User: The target is a muconolactone isomerase domain-containing protein from unclassified Chloroflexota, possibly just one domain of it: MQFLVLTKAGTTNLPPQVMLQLVRQTFEMVLEKREPRIKQAFSFAGERAGAFIIEAGSAEELSDIVSNLPFSGVVDVSIHALTTTEQALKTIKNAEQRVAQMAPAMGR

The starting binder is an antibody Fv, with each chain numbered sequentially: VH: QVQLQQSDAELVKPGASVKISCKASGYSFTFKGIHWAKQKPEQGLEWIGYINTNLDYTKYNEKFKGKATLTADKSSSTAYMQLNSLTSEDSAVYFCKRWAWGHWGQGTTLTVSS VL: DIQMTQSPASLSVSVGETVTITCRASENIRELVAWYQQKQGKSPQLLVYANSYLADGVPSRFSGSGSGTQYSLKINSLQSEDFGSYYCQHLFYGPLTFGGGTRLEIK

Predicted starting complex, target first:
């Protein structure tokens, strides 16, 4: 299962130089493939935020991956489970069919 | 001014349990992660574990699995450590600490005495 | 987990001497090391962060250095207020373990 993990700079009294070092070390670790379950990493252009695409089989596994990152204690994290566009389309088509089937009954 | 305020010293008998609290105070609380450490008299610091409230995740030093249980209450910005089956070896000062360069709590002295 | 081996365990020195305390990490910690001073009955206080950066208010007689797996805290011209215990801690990856500590006693 894939997860989108969004990171955003948190409120800390950490000097900016140290914050930058933690961020640099985290991205270097990712680029070196030390944690291969992190599939992609992005920085938001113009924002102090980033994103990871992480493949994990459970919430516990995901939490372990994120908690082991050098900057994990100094960023705010939000987690979003992902599905494919194909699966999302199937869900929408099923919903459209249910709504269409309900319309004749409601008009009566 | 962010501060970590720990609960008062405890004097308990062997076999009991104790729950130590660590309350973050100040304005704009963001409670992300609290580490816990143990220090026996005249000895060094041992890392007990970590709780990340954003991920609902705990990680323990293997030495403390089964001894310590870390929990948190986000609404009160308070972390807790419960220590079970207490023995004289658990007599120590226990500190909470924010990640990396964060503030340390003042310490909670636990005395386990018959 | 990354282990931090700190030496010496204790040291007795005179005011005015220069002291060096070392920590060895079990793997490369990328200079993400902090040093703390702890006085009797108090919480630890940050001296050095990210290997070589002094925390605010720390006298310039303290310095940190090192790379890879080997790190040092140096105290030049020791003062009477410098006695106490010193700890290193890695801040790199996984559980953030401490060194065993160094008790610094003034003769």
């Amino acid at each position: 299962m894939q997860f989108l993990v969004l990171t955003k700079a948190g409120t800390t009294n950490l000097p900016p130089q140290v914050m930058l070092q933690l961020v640099r070390q985290t991205f270097e670790m990712v680029l070196e493939k030390r944690e291969p379950r992190i599939k992609q990493a992005f920085s938001f252009a113009g924002e102090r935020a980033g994103a990871f695409i992480i493949e994990a089989g459970s919430a516990e596994e995901l939490s372990d991956i994120v908690s082991n990152l050098p900057f994990s204690g100094v960023v705010d994290v939000s987690i979003h489970a992902l599905t494919t566009t194909e699966q999302a389309l199937k869900t929408i088509k099923n919903a459209e069919q249910r709504v269409a089937q309900m319309a004749p009954a409601m008009g009566r | 001014q962010v501060q970590l305020q720990q609960s008062d010293a405890e004097l308990v008998k062997p076999g009991a349990s104790v729950k130590i609290s660590c309350k973050a105070s100040g304005y704009s609380f963001t409670f992300k992660g609290i580490h816990w450490a143990k220090q026996k008299p005249e000895q060094g610091l041992e890392w007990i574990g970590y709780i990340n409230t954003n991920l609902d995740y705990t990680k323990y030093n293997e030495k403390f699995k089964g001894k310590a249980t870390l929990t948190a209450d986000k609404s009160s910005s308070t972390a807790y450590m419960q220590l079970n089956s207490l023995t004289s070896e658990d007599s120590a000062v226990y500190f909470c600490k924010r990640w990396a360069w964060g503030h340390w709590g003042q310490g909670t002295t636990l005395t386990v005495s018959s | 987990d990354i282990q931090m081996t700190q030496s010496p365990a204790s040291l007795s020195v005179s005011v005015g001497e220069t002291v060096t305390i070392t920590c060895r990490a079990s793997e490369n910690i990328r200079e993400l090391v902090a040093w703390y001073q702890q006085k009797q009955g108090k919480s630890p206080q940050l001296l050095v962060y990210a290997n070589s950066y002094l925390a605010d208010g720390v006298p310039s007689r303290f310095s940190g250095s090192g790379s890879g797996t080997q790190y040092s805290l140096k105290i030049n011209s020791l003062q009477s207020e410098d006695f106490g215990s010193y700890y290193c801690q890695h801040l790199f990856y996984g559980p953030l373990t401490f060194g065993g500590g160094t008790r610094l006693e003034i003769k």

Where does it sit?

Expert: The heavy chain covers the target's helix at S63 to N68, the following loop through V74, and L14. The light chain lies along the helix running from Q17 to E32 and reaches R34, N68 and P70. Nothing here is measured in a lab: the structures are predicted, and each effect is judged from how a model rates the interface. Every round is compared with the reference, the best design up to that point.

User: What does light R30Y do in the first round?

Expert: Light R30, in CDR-L1, rests against target Q25 and forms a salt bridge with E32. With tyrosine, computed binding goes down. The model cannot place the variant reliably, though losing the charge pair may contribute in this setting.

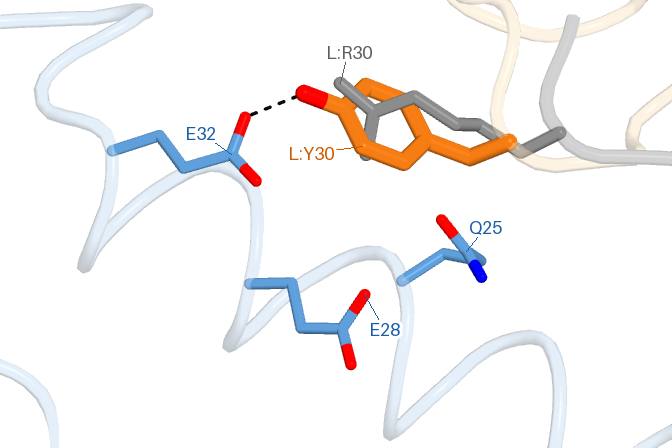
Light R30Y beside target Q25, E28 and E32, with the old side chain gray, the new one orange and target residues blue. Only one of the repeated predictions is pictured each time, with dashes for its possible hydrogen bonds; only those that persist from model to model count as bonds in the text.

User: And light F92I?

Expert: Light F92, in CDR-L3, lies against target P70. The change is a predicted loss, with no dependable pose. Aromatic rings stack well on proline, and a shorter, branched isoleucine probably covers it less well.

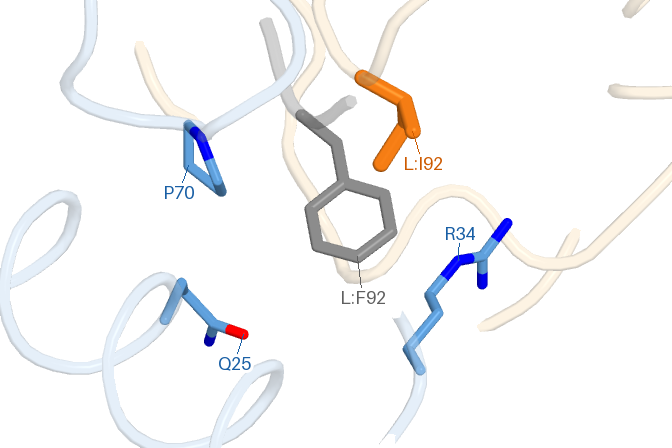
Light F92I, overlaid on the reference pose, with target Q25, R34 and P70.

User: What about heavy W99Q together with light Y93R?

Expert: Heavy W99, in CDR-H3, covers target G73 and V74, while light Y93, in CDR-L3, touches M29 and N68. This variant is expected to be a weaker binder. Its placement is uncertain, and although both changes trade a ring for a flexible polar chain, neither can be singled out.

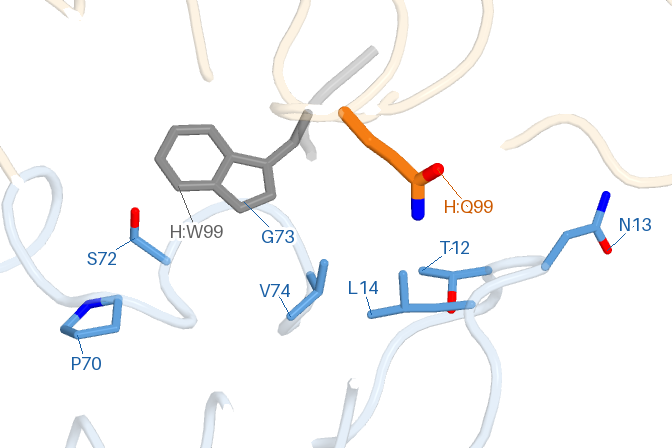
Heavy W99Q, overlaid on the reference pose, near target L14, G73 and V74.

User: Suppose only light Y93K is made?

Expert: That removes the ring from target M29 and N68 and leaves the heavy chain intact. It is predicted to weaken binding. No clear pose emerges, but lysine plausibly offers methionine a poorer surface and brings positive charge near target R34.

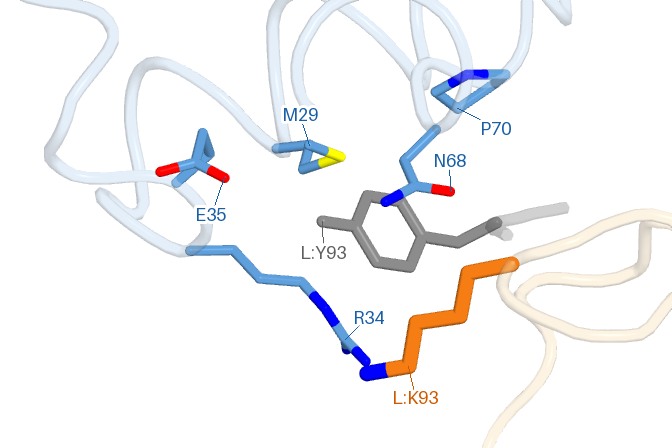
Light Y93K, overlaid on the reference pose, with target M29, R34 and N68.

User: How does heavy A100Y fare?

Expert: Heavy A100, in CDR-H3, has no consistent contact with the target. Computed binding goes up sharply, and this design becomes the reference. The tyrosine nestles against target L14, L22, G73 and V74 and hydrogen bonds to the backbone of P70 and G73. It seems to fill a hydrophobic hollow that alanine leaves empty, with polar partners available at the rim. Heavy K32 also gains contact with target G73 and V74, and heavy N54 with V77.

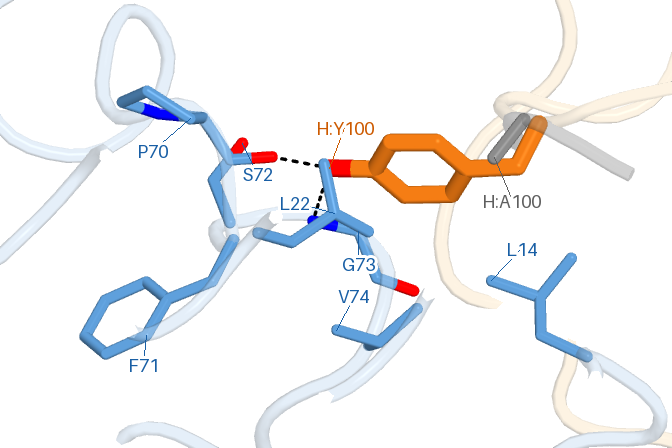
Heavy A100Y among target L14, L22, P70, G73 and V74.

User: With that tyrosine in place, what does light R30Y do?

Expert: Light R30 now forms salt bridges with target E28 and E32, and touches Q25 with a backbone hydrogen bond as well. The result is a large predicted loss, and the pose is unresolved. This reference may depend on those charge pairs.

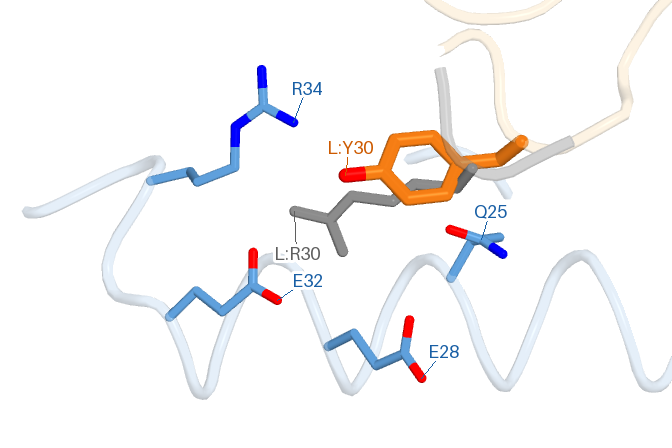
Light R30Y near target Q25, E28, E32 and R34.

User: What happens with heavy K32F and light G94S?

Expert: Heavy K32, in CDR-H1, runs along target G73 to D76 and pairs with the charge of D76. Light G94, in CDR-L3, only grazes N68. The variant is much less likely to bind, by the model, and has no trustworthy pose. The missing salt bridge is one possible cause, but the serine could matter too.

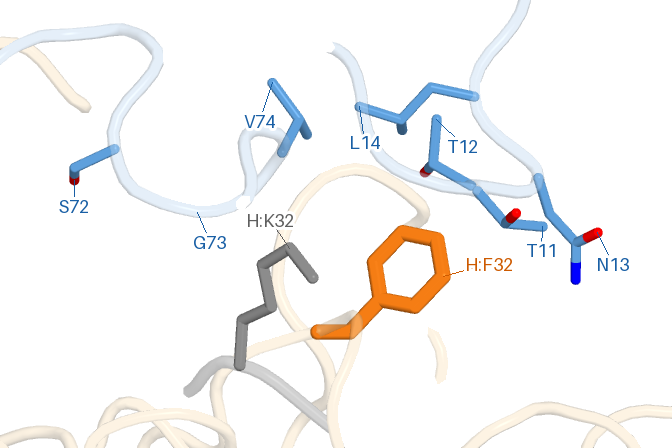
Heavy K32F, overlaid on the reference pose, near target S72, G73 and V74.

User: And light G94Q on its own?

Expert: Here a side chain is added where glycine just brushes target N68. Computed binding goes down. Light Q94 makes a backbone hydrogen bond with N68 and heavy W101 reaches target N13, but heavy K32 loses its packing on V74, V75 and D76. The antibody may shift to make room, although the contacts leave the cause unclear.

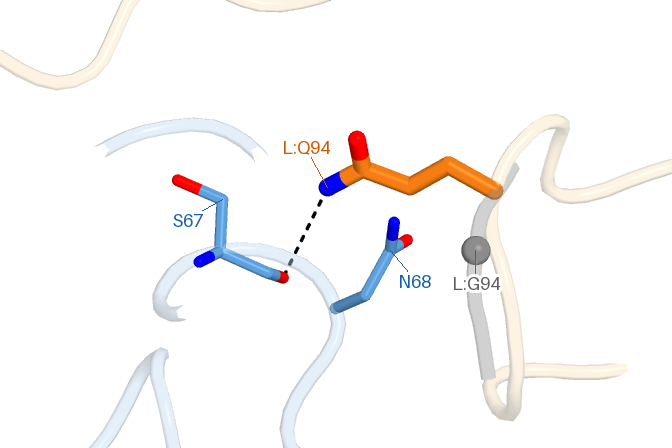
Light G94Q beside target S67 and N68.

User: What about heavy Y57F with light Y93S?

Expert: Heavy Y57, in CDR-H2, lies across target S63, D64 and S67 and hydrogen bonds to D64. Light Y93 now touches M29, R34 and N68. Together the changes are predicted to weaken binding greatly, and the model settles on no pose. One removes a hydroxyl and the other a ring, so either could be responsible.

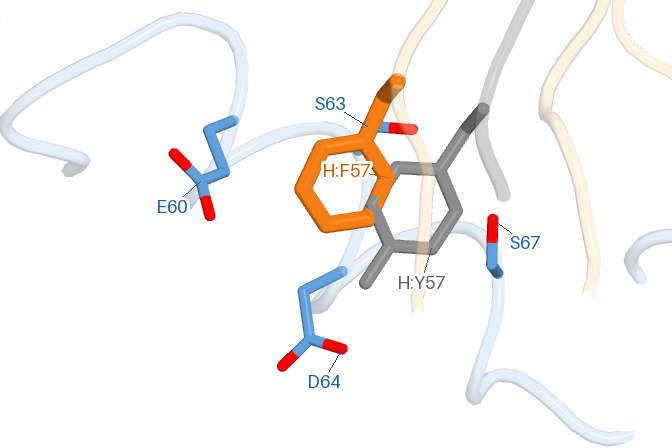
Heavy Y57F with target E60, S63, D64 and S67.

User: How about light R30A with light Y93F?

Expert: Light R30 holds target Q25, E28 and E32, and light Y93 sits against M29, R34 and N68. This is expected to be a far weaker binder, with no reliable placement. Alanine gives up both charge and reach, but the lost tyrosine hydroxyl cannot be cleared of a role.

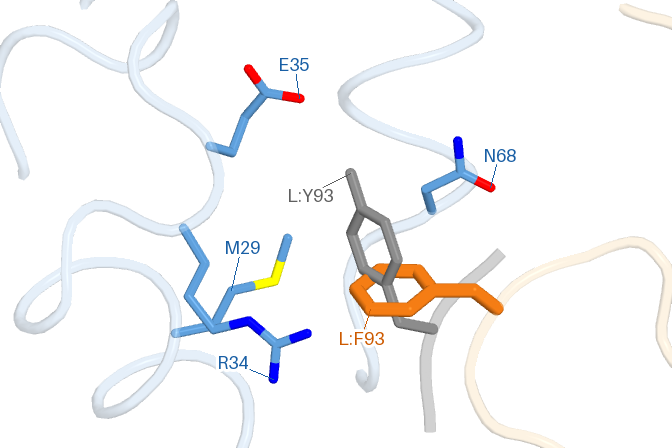
Light Y93F with target M29, R34, E35 and N68.

User: What do heavy K32Y and heavy Y50F give?

Expert: Heavy K32 supplies the salt bridge to target D76, and heavy Y50, in CDR-H2, touches S67. Computed binding goes down steeply, leaving the pose uncertain. A ring at heavy 32 again accompanies a loss, which hints that the charge matters, though again a second change clouds the reading.

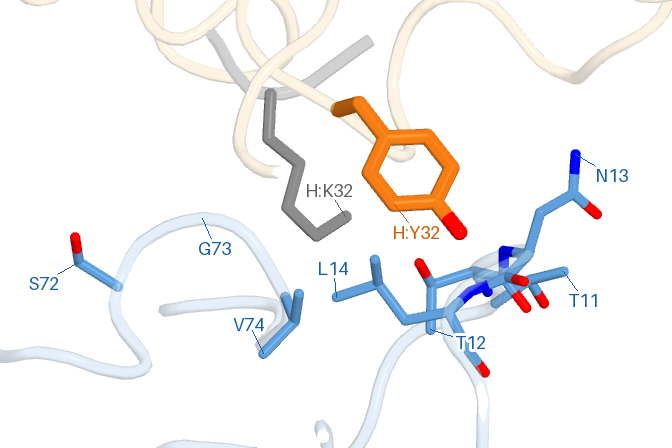
Heavy K32Y, overlaid on the reference pose, near target S72, G73 and V74.

User: And heavy K59Y with heavy W101V?

Expert: Heavy K59, in CDR-H2, forms a salt bridge with target D64, while heavy W101, in CDR-H3, covers L14 and V18. The pair brings a large predicted loss and no credible pose. A charge pair and a broad hydrophobic surface go at once, and their effects cannot be separated.

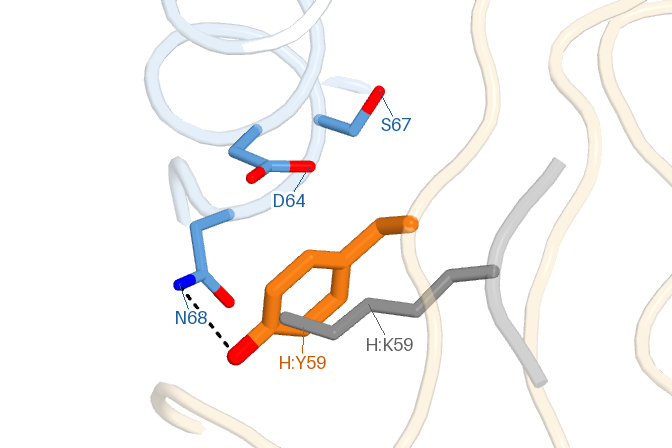
Heavy K59Y near target D64, S67 and N68.

User: What if heavy G33F is combined with light R30Y?

Expert: Heavy G33, in CDR-H1, makes no lasting target contact, and light R30 still engages Q25, E28 and E32. The combination is predicted to strengthen binding, and both changes carry into the new reference.

Heavy F33 settles against target S67, S72 and G73. Light Y30 keeps the backbone hydrogen bond with Q25, lies along E28, M29 and E32, and hydrogen bonds to E32. Elsewhere, heavy K32 exchanges its packing on target V74 to D76 for a hydrogen bond to the V75 backbone, light L32 reaches P70, and light A50 makes a backbone hydrogen bond with Q21.

Since light R30Y alone is a large predicted loss on the same background, the phenylalanine makes the difference, probably by filling space beside small target residues. Whether tyrosine beats arginine once that ring is present is untested.

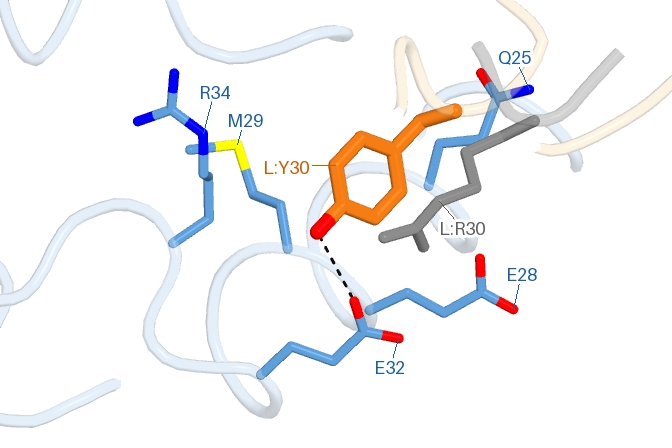
Light R30Y with target Q25, E28, M29, E32 and R34.

User: What does heavy Y57K do?

Expert: Heavy Y57 spans target S63, D64 and S67, with a hydrogen bond to D64. The lysine variant is much less likely to bind, by the model. It forms a salt bridge with D64 and still touches S63, but no longer covers S67. Light E31 gains a salt bridge with target R24, while light Y93 slips off R34. The ring's broad contact seems worth more than another charge at D64, which already has heavy K59 as a partner.

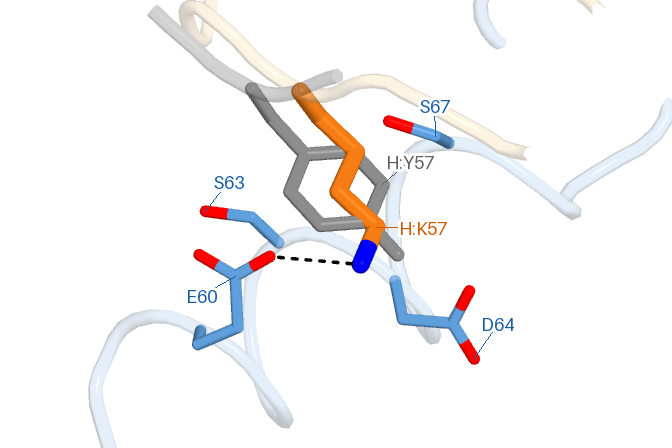
Heavy Y57K with target E60, S63, D64 and S67.

User: And adding a hydroxyl, with heavy F33Y?

Expert: Heavy F33 rests on target S67, S72 and G73. The change is a predicted loss. Tyrosine hydrogen bonds to S72 and the S67 backbone, but keeps its packing only on G73. The hydroxyl may push the ring out of a snug fit, and the new bonds may not repay the cost of shedding water.

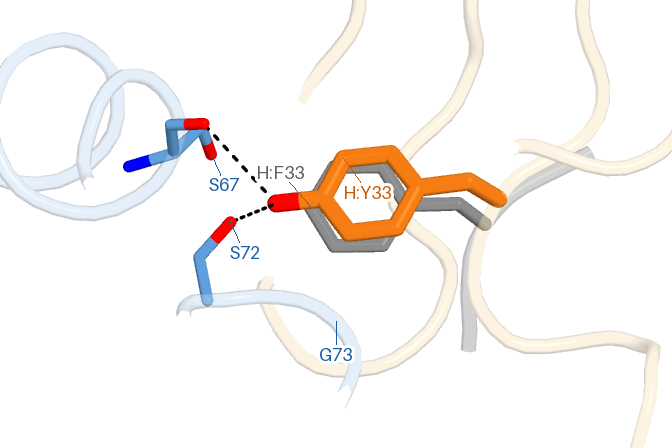
Heavy F33Y with target S67, S72 and G73.

User: What about reversing a charge with light E31R?

Expert: Light E31, in CDR-L1, only skims target Q21 and Q25. Arginine is expected to make a weaker binder. It ends up close to target R24, so repulsion is a likely reason. Light Y30 also loses contact with E28, and light A50 loses its hydrogen bond with Q21.

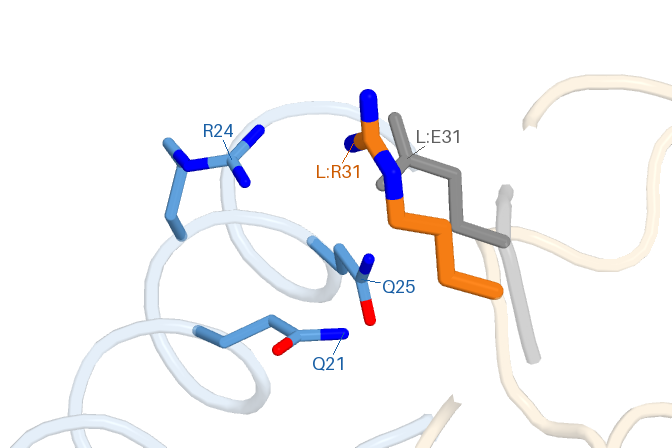
Light E31R near target Q21, R24 and Q25.

User: How does heavy N54Q turn out?

Expert: Heavy N54, in CDR-H2, is at the edge of contact with target V75 and V77. Computed binding goes up, and the change joins the reference. Glutamine hydrogen bonds to the backbone of V75 and V77 and lies against D76 and V77. Its extra methylene probably lets the amide reach the strand's exposed edge.

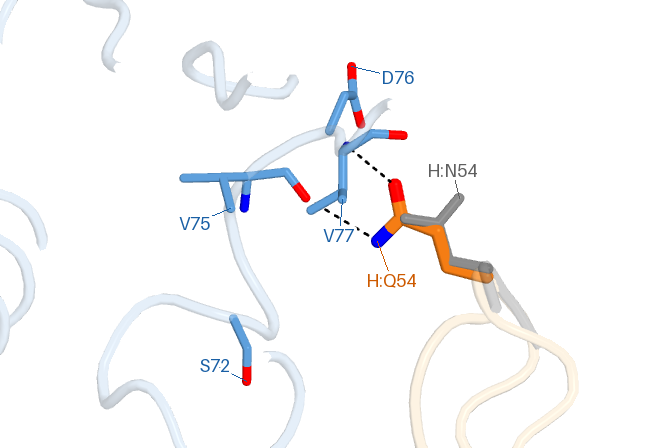
Heavy N54Q with target S72, V75, D76 and V77.

User: Which design is best overall?

Expert: The one carrying heavy G33F, N54Q and A100Y with light R30Y. It has a confidently modelled interface and is expected to be a far stronger binder than the start. Its sequence is: VH: QVQLQQSDAELVKPGASVKISCKASGYSFTFKFIHWAKQKPEQGLEWIGYINTQLDYTKYNEKFKGKATLTADKSSSTAYMQLNSLTSEDSAVYFCKRWYWGHWGQGTTLTVSS VL: DIQMTQSPASLSVSVGETVTITCRASENIYELVAWYQQKQGKSPQLLVYANSYLADGVPSRFSGSGSGTQYSLKINSLQSEDFGSYYCQHLFYGPLTFGGGTRLEIK

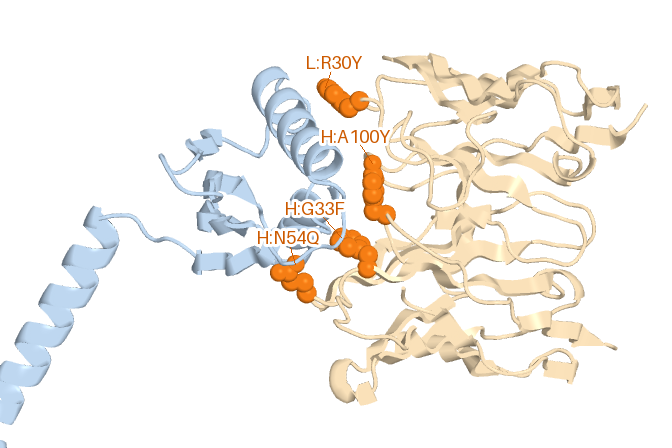
The whole final complex, with the target pale blue, the binder pale orange and side chains that differ from the start as orange spheres.

User: So what does this target want from a binder?

Expert: The predictions favor rings in its unfilled spaces: tyrosine at heavy 100 against target L14 and L22, and phenylalanine at heavy 33 against S67, S72 and G73. They also favor glutamine at heavy 54, long enough to reach the backbone of target V75 and V77.

The existing aromatics look worth keeping: heavy Y57 over target S63 to S67, light F92 on P70, and light Y93 by M29 and N68. Heavy W99 and W101, and the salt bridges from heavy K32 to target D76 and heavy K59 to D64, may matter too, but these positions change only in pairs. Facing target E28 and E32, light 30 suits arginine, with tyrosine favored only in a design that also has heavy F33.

The model argues against lysine at heavy 57 or light 93, a hydroxyl on the heavy 33 ring, glutamine at light 94, and positive charge at light 31 beside target R24. An added hydrogen bond or salt bridge is no assurance of a predicted gain when packing is lost to make it.